Mutations in a minibinder against a DUF559 domain-containing protein

The target is a DUF559 domain-containing protein from Alphaproteobacteria.

Target sequence: MSRSDRAAARNVAVLRARALRRTPSLPEGLLWQVLRTRPGDLKFRFQHPFERCTVDFYCPAARMVVEVDGDSHTMGSNPQRDAARDRWLATKGLHVLRFDAADVLRDVESVLRAILLAARR

Starting binder sequence: SAEERVRLLEKIQRVLDEIQRAEGDGDELIEELRRLVEELRRLIEEKNPSPRSRMVLRLVEMHMEDVIRRYRSQ

Backbone model:
Amino acid sequence: MSRSDRAAARNVAVLRARALRRTPSLPEGLLWQVLRTRPGDLKFRFQHPFERCTVDFYCPAARMVVEVDGDSHTMGSNPQRDAARDRWLATKGLHVLRFDAADVLRDVESVLRAILLAARR
Amino acid sequence: SAEERVRLLEKIQRVLDEIQRAEGDGDELIEELRRLVEELRRLIEEKNPSPRSRMVLRLVEMHMEDVIRRYRSQ
């Protein structure tokens, strides 16, 4: 197998791994199960790719991104990178909502209500 | 109580994260995960059954099986 064939195979494997290994966290999975029902007649997309990032949930009709912060019990997130990502999304006219994983585990329905309220502007 | 349920869900979350990060012995972590989910089932069914809590249990069980399936297909 040539070097270019190996590079192409790795690129396909990376893209396939992105699609497969992006197993949702438990809070993301709980939230997705309620969002996939089209609450308020709004369609949400799970793990939607944009040019520079992939977001947890995207509602095109509301131009809204919803993110579950998986570091509610850790310091694993990078605040500067999160701020740059949110700023980039804002330049695209997207409104970003961010919820702590703990809040989703505590009461996914309250999180859903906040999302639907924000979608109405 | 709802507090017991949240604490158990947080434990389940941590074990799921360890499995996804390939930390430690995956088979032992999967057994721990099954014990915690069974404990969640008993908590919900014996103390506070409701449509909402049963929905949470079903979602947790589906998520667990998805994580296990992905772990074993690697």

All structures and binding effects here are computed estimates that only experiments could confirm.

1. What is the expected binding outcome of E10D/Q13L? Prediction: Probably much diminished binding. In the starting binder's first helix, Gln13 rests against target Leu26 and Pro27, while Glu10 grazes target Leu105. With one acid shortened and the glutamine made nonpolar, the model finds no reliable placement for the binder. This pair cannot show which mutation is responsible. The starting design remains the current lead.

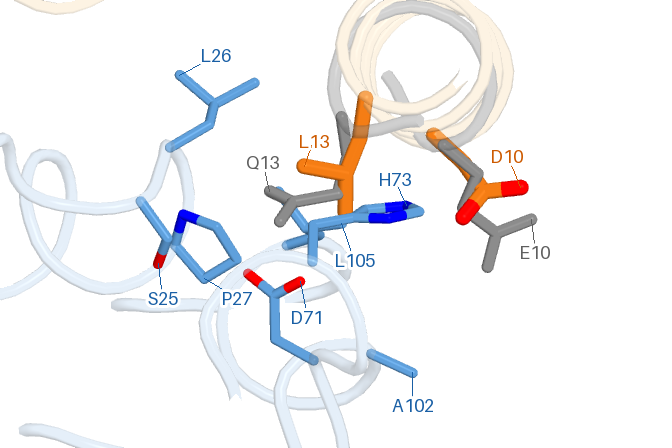
E10D/Q13L near target Leu26, Pro27 and Leu105, with old side chains in gray, new ones in orange and target residues in blue. Only one of the repeated predictions is pictured each time, with dashes for its possible hydrogen bonds; the text counts only contacts that most of the models share.

2. Can I order Q13L alone without worrying about losing binding? Prediction: No, binding likely drops sharply. Leucine might seem a natural partner for target Leu26 and Pro27, yet this mutation is enough to leave the complex without a dependable pose. The site may suit a branched, nonpolar side chain poorly. The lead is unchanged.

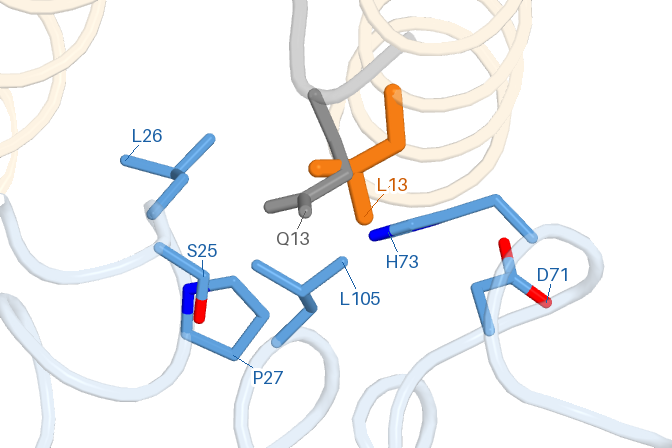
Q13L beside target Ser25, Leu26 and Pro27.

3. Verdict on Q13D/V67L? Prediction: Neutral. Asp13 gives up target Pro27 but keeps Leu26, and it hydrogen-bonds to the Leu26 backbone and to Ser72. The target evidently offers polar partners here. In the binder's third helix, Leu67 loses valine's faint contact with target Thr23, and Arg70 stops packing there too. Gains and losses may cancel, and neither mutation is kept.

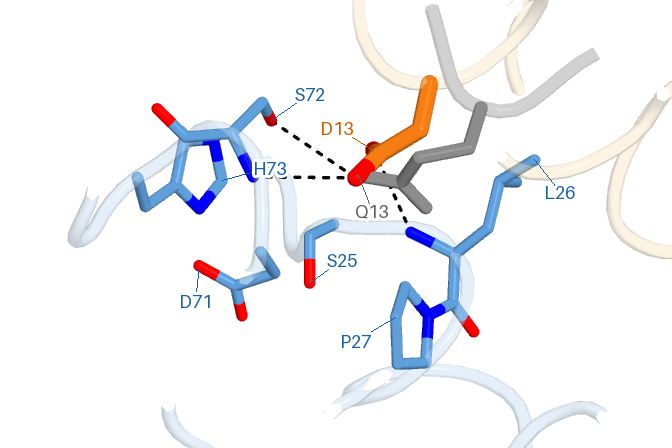
Q13D with target Leu26, Pro27 and Ser72.

4. What is the expected binding outcome of R70Y? Prediction: Probably unchanged binding. Arg70, late in the binder's third helix, both touches and hydrogen-bonds to Thr23 in a target loop. Tyrosine preserves the touch without the bond, which suggests that this bond contributes little. The lead keeps arginine.

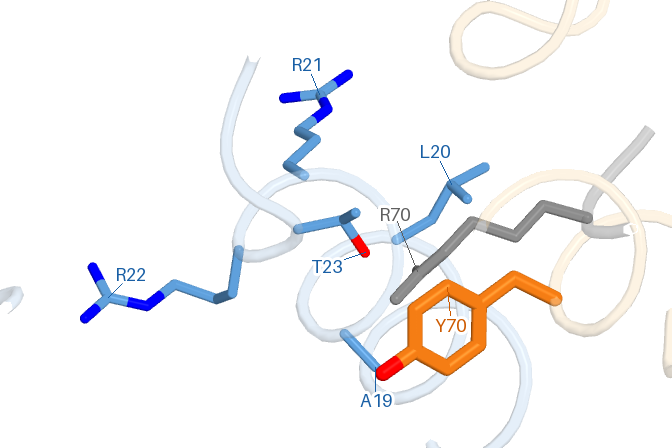
R70Y next to target Arg22 and Thr23.

5. Can I order Q13F/V56P without worrying about losing binding? Prediction: No, a steep drop is expected. No credible bound arrangement emerges. Phe13 puts a large nonpolar group where glutamine meets target Leu26 and Pro27. Pro56 replaces a valine that only brushes target Leu30, but proline lacks the backbone NH that a helix relies on. Either could be at fault, and both are discarded.

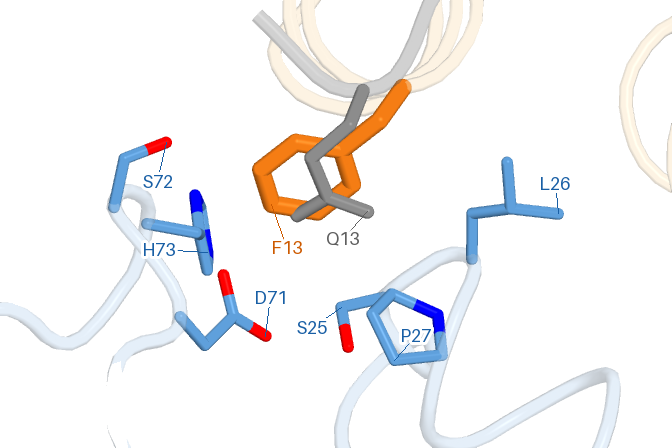
Q13F near target Leu26, Pro27 and Ser72.

6. Verdict on L9Y/Q13H? Prediction: Detrimental. Tyr9 lies against target Leu105, as leucine does, while His13 keeps target Pro27 and trades Leu26 for Leu105. The binder shifts, picking up target Gly29, Leu30 and Gln33 contacts along its third helix but losing Arg70's packing on Thr23. Two rings on neighboring helical turns may be too bulky for this surface. The lead stands.

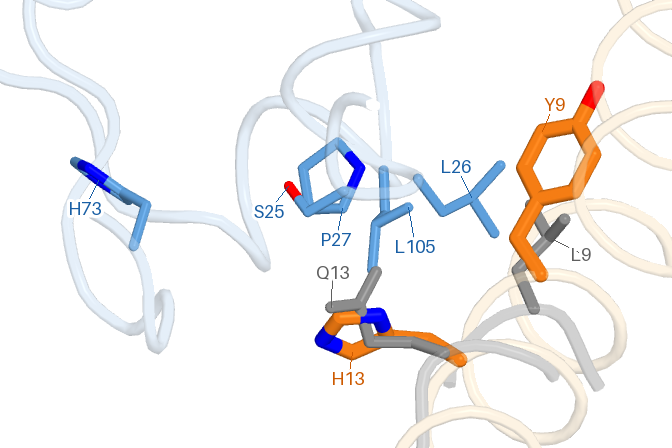
L9Y/Q13H facing target Leu26, Pro27 and Leu105.

7. What is the expected binding outcome of Q13A/M55R? Prediction: Probably little change. Ala13 still reaches target Leu26, though no longer Pro27. Arg55, like the methionine it replaces, only skims target Glu109, so the opposite charges yield no salt bridge. Binder position 13 appears to accept a smaller side chain more readily than a bulky one. Neither mutation is adopted.

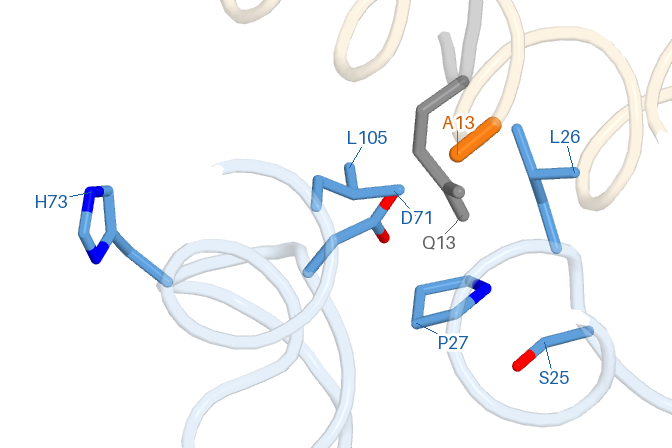
Q13A alongside target Leu26 and Pro27.

8. Can I order R52K/H63M without worrying about losing binding? Prediction: Yes, binding should hold steady. Lys52 retains arginine's positive charge and its salt bridge to target Glu109. Met63 sits against target Ser25 and Leu26 but loses histidine's contact with Pro24 and its hydrogen bonds to the Pro24 and Leu26 backbone. New packing of binder Leu9 and Leu59 against target Leu26 may compensate. The lead stays the same.

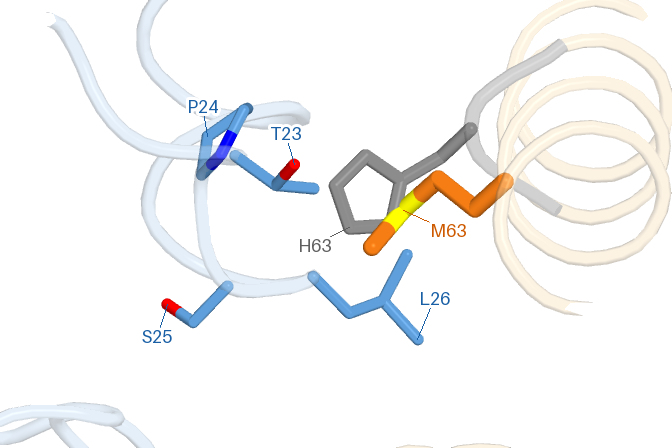
H63M against target Pro24, Ser25 and Leu26.

9. Verdict on V60A? Prediction: Beneficial. Both valine and alanine make only glancing contact with target Leu26 from the third helix, so the direct contact does not explain the gain. The binder repositions: its Val6 gains target Leu105, Met55 gains Gln33, and Gln13 trades Pro27 for Ser25. Alanine is small and favors helices, which may let the binder settle more comfortably. This mutant becomes the current lead.

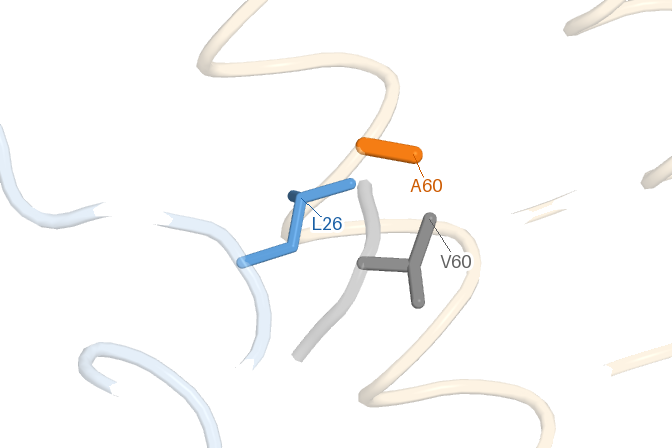
V60A opposite target Leu26.

10. What is the expected binding outcome of L59E/R70W? Prediction: Probably diminished binding. Glu59 keeps leucine's contacts with target Leu30 and Gln33 and adds a hydrogen bond to Gln33, but placing a charge beside Leu30 may cost more than the bond returns. Trp70 loses arginine's bond to target Thr23 and finds no stable partner. Binder Ile12 and Leu16 also come away from target Leu26. The two mutations' effects cannot be separated, and neither is kept.

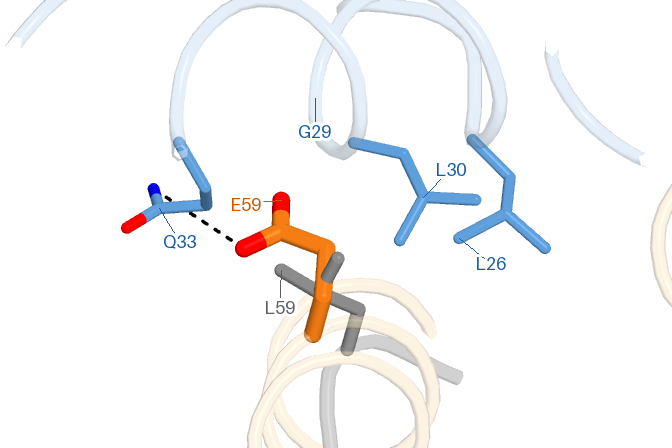
L59E with target Gly29, Leu30 and Gln33.

11. Can I order E3Y/V6Y without worrying about losing binding? Prediction: No, binding likely falls a long way. Near the start of the first helix, Glu3 forms a salt bridge with target Arg106, which uncharged Tyr3 cannot replace. Tyr6 extends valine's contacts with target Leu105 and Arg106 to Ala102, but binder Ile12 and Leu16 lose target Leu26. Lost charge pairing and added bulk could both contribute. The V60A design remains the lead.

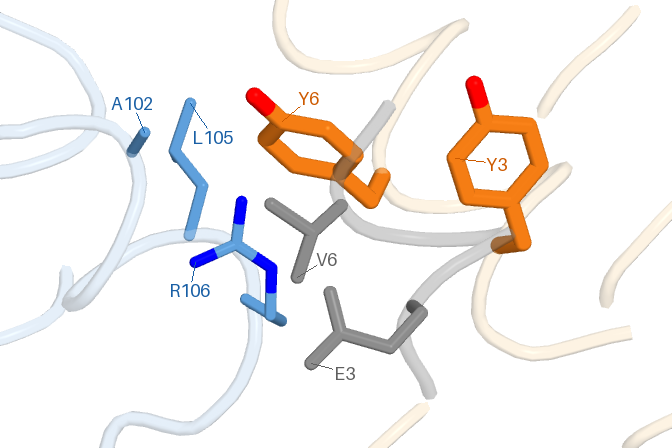
E3Y/V6Y near target Ala102, Leu105 and Arg106.

12. Verdict on I12K/D17N? Prediction: Strongly detrimental. In the lead's first helix, Ile12 meets target Leu26 and Asp17 meets target Ser72. The mutant has no trustworthy docking position. Lysine brings a charge to a nonpolar contact, a plausible cause, although removing the charge of Asp17 may matter too. Both mutations are dropped.

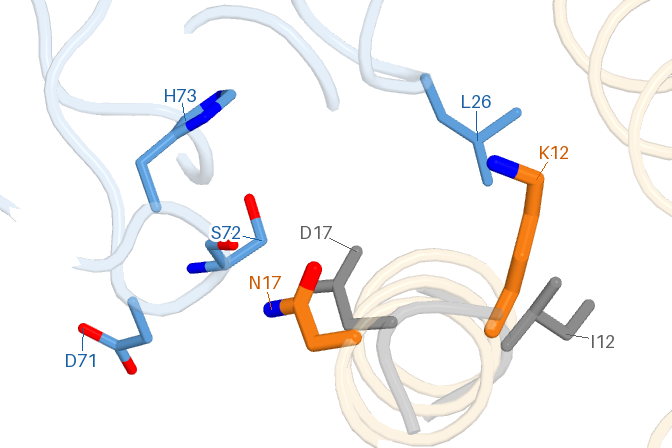
I12K/D17N overlaid on the lead's pose, near target Leu26 and Ser72.

13. What is the expected binding outcome of V6Y alone? Prediction: Probably weaker binding. Tyrosine again adds target Ala102 to the Leu105 and Arg106 contacts, while binder Val56 loses target Leu30. A large ring here may disturb how the other helix sits. The decline is milder than with E3Y/V6Y, which suggests that Glu3 is useful in its own right. The lead keeps Val6.

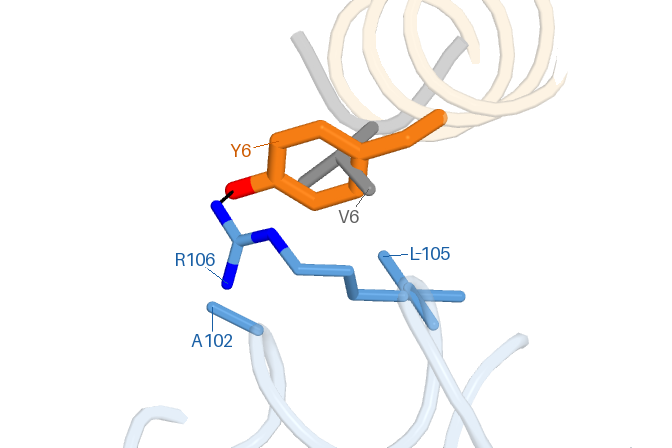
V6Y against target Ala102, Leu105 and Arg106.

14. Can I order E3Q/D17E without worrying about losing binding? Prediction: No, a large loss is likely. Gln3 is about the size of glutamate but neutral, and the salt bridge to target Arg106 disappears. Glu17 keeps aspartate's charge but is longer and no longer stays against target Ser72. The result fits a role for the Glu3 charge, though the change at 17 prevents a firm conclusion. The lead is retained.

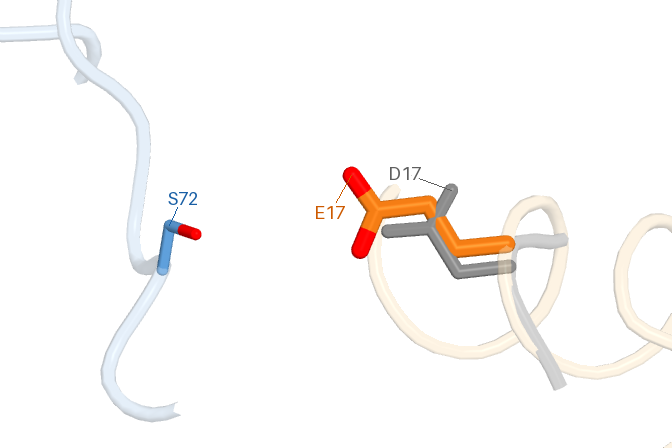
D17E near target Ser72.

15. Verdict on Q13W? Prediction: Detrimental. In the current lead, Gln13 touches target Ser25 and Leu26 and hydrogen-bonds to the Leu26 backbone. Tryptophan loses that bond and spreads across target Leu26, Pro27, Gly70, Ala101, Ala102 and Leu105. Meanwhile, binder Val6, Ile12 and Val56 lose their respective contacts with target Leu105, Leu26 and Leu30. The ring seems to win its broad footprint at the expense of the surrounding fit, so Gln13 stays.

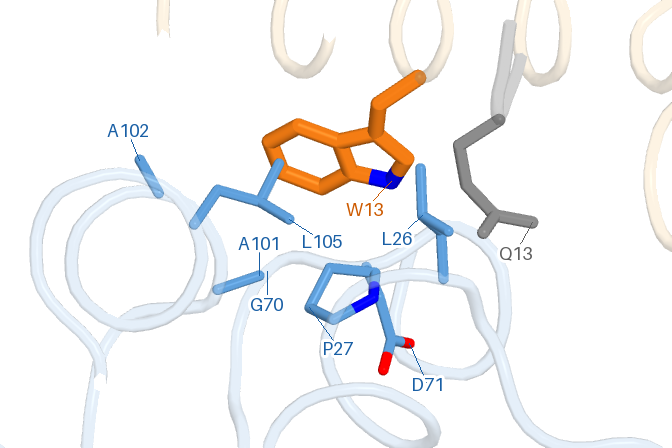
Q13W among target Leu26, Pro27, Gly70, Ala102 and Leu105.

16. What is the expected binding outcome of L16A/L59V? Prediction: Probably unchanged binding. Ala16 is too short to maintain leucine's contact with target Leu26. Val59 stays nonpolar, keeps target Leu30 and Gln33, and adds Gly29. Binder Gln13 loses its bond to the target's Leu26 backbone, while Arg70 gains one to the Arg21 backbone. These exchanges appear to balance, and the lead carries on without them.

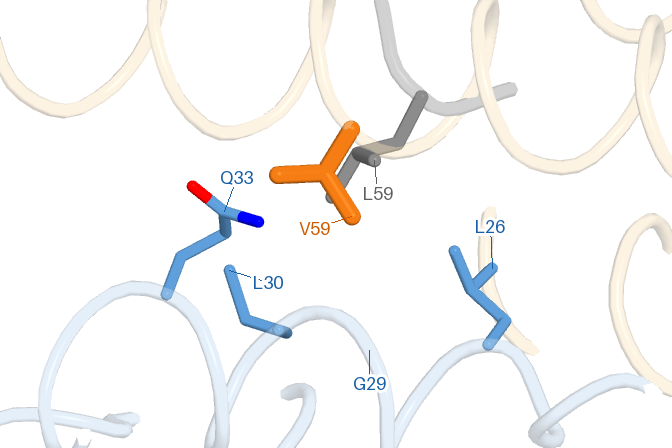
L59V beside target Gly29, Leu30 and Gln33.

17. Can I order L9A/H63Y without worrying about losing binding? Prediction: Yes, binding should improve. Ala9 still contacts target Leu105, and nearby binder Val6 now reaches target Ala102. Tyr63 covers target Pro24 and Leu26 as histidine does, without the hydrogen bond to the Pro24 backbone. Less bulk at 9 may allow a closer approach, and a broader ring may suit the proline and leucine, but neither mutation is tested alone. Both join V60A in the new lead.

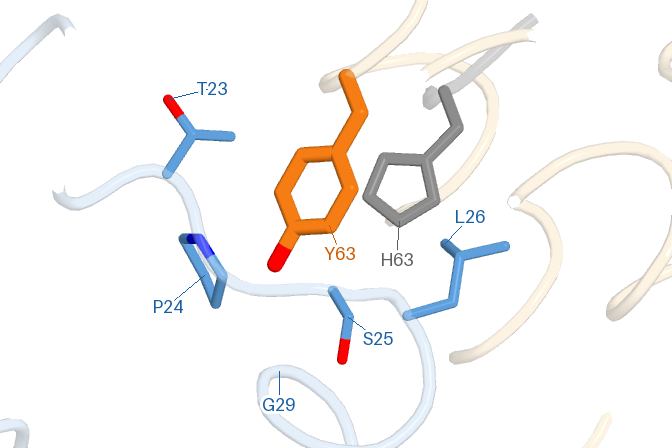
H63Y over target Thr23, Pro24, Ser25 and Leu26.

18. Verdict on L16M/R52Q? Prediction: Beneficial. Leu16 has no lasting target contact in the current lead, whereas the longer, flexible Met16 reaches target Leu26. Gln52 gives up arginine's salt bridge to target Glu109, but keeps Val108, hydrogen-bonds to its backbone and adds Asp107. Binder Leu59 regains target Gln33, and Tyr63 extends to Thr23 and Ser25. The salt bridge thus seems replaceable, though the credit belongs to the pair. Both mutations are carried forward.

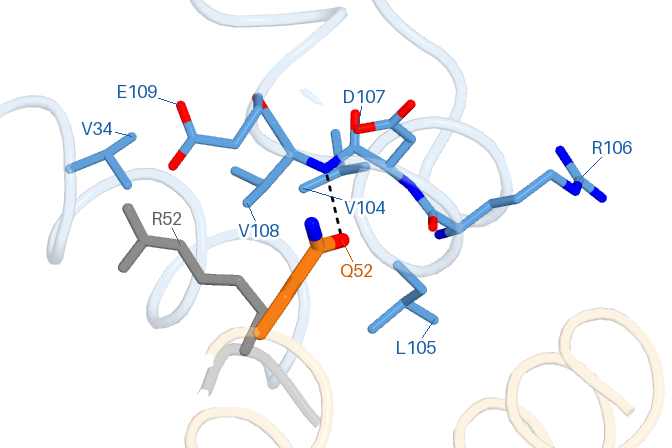
R52Q near target Asp107, Val108 and Glu109.

The best design overall is L9A/L16M/R52Q/V60A/H63Y. It is predicted to bind far better than the starting design, and its interface is modelled with confidence.

Final binder sequence: SAEERVRLAEKIQRVMDEIQRAEGDGDELIEELRRLVEELRRLIEEKNPSPQSRMVLRLAEMYMEDVIRRYRSQ

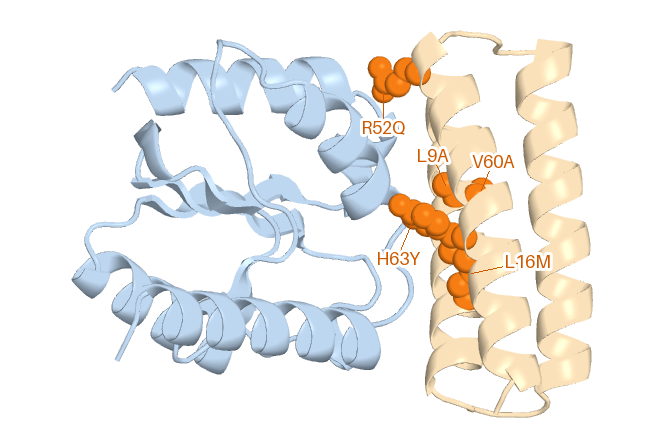
The whole final complex, with the target in pale blue, the binder in pale orange and side chains that differ from the start as orange spheres.

The predictions favor a binder that surrounds target Leu26 with nonpolar side chains from two helices: Ile12 and Met16 from the first, Ala60 and Tyr63 from the third. Tyr63 also covers the target's loop from Thr23 to Ser25, where binder Gln20, Asp66 and Val67 meet Thr23. Binder Met55, Val56 and Leu59 supply a nonpolar face for target Leu30 and its neighbors, while compact Val6 and Ala9 fit against target Leu105. Small size is favored at binder position 60, the only gain traced to a single mutation.

Polar groups are favored where they can reach the target's backbone, as binder Gln13 does at Leu26 and Gln52 at Val108. Aspartate and alanine also appear tolerated at 13, and position 70 seems forgiving. Glu3 and Asp17 are prudent to keep, since every mutant altering either is predicted to bind much worse, although neither is changed alone or makes a steady contact in the final model.

The predictions argue against leucine or aromatic rings at binder position 13 and tyrosine at 6. On the weaker evidence of paired mutations, they also discourage tyrosine at 9, charges at 12 or 59, and proline at 56. Overall, they favor side chains that let both helices sit well on the target over large ones that simply touch more of it.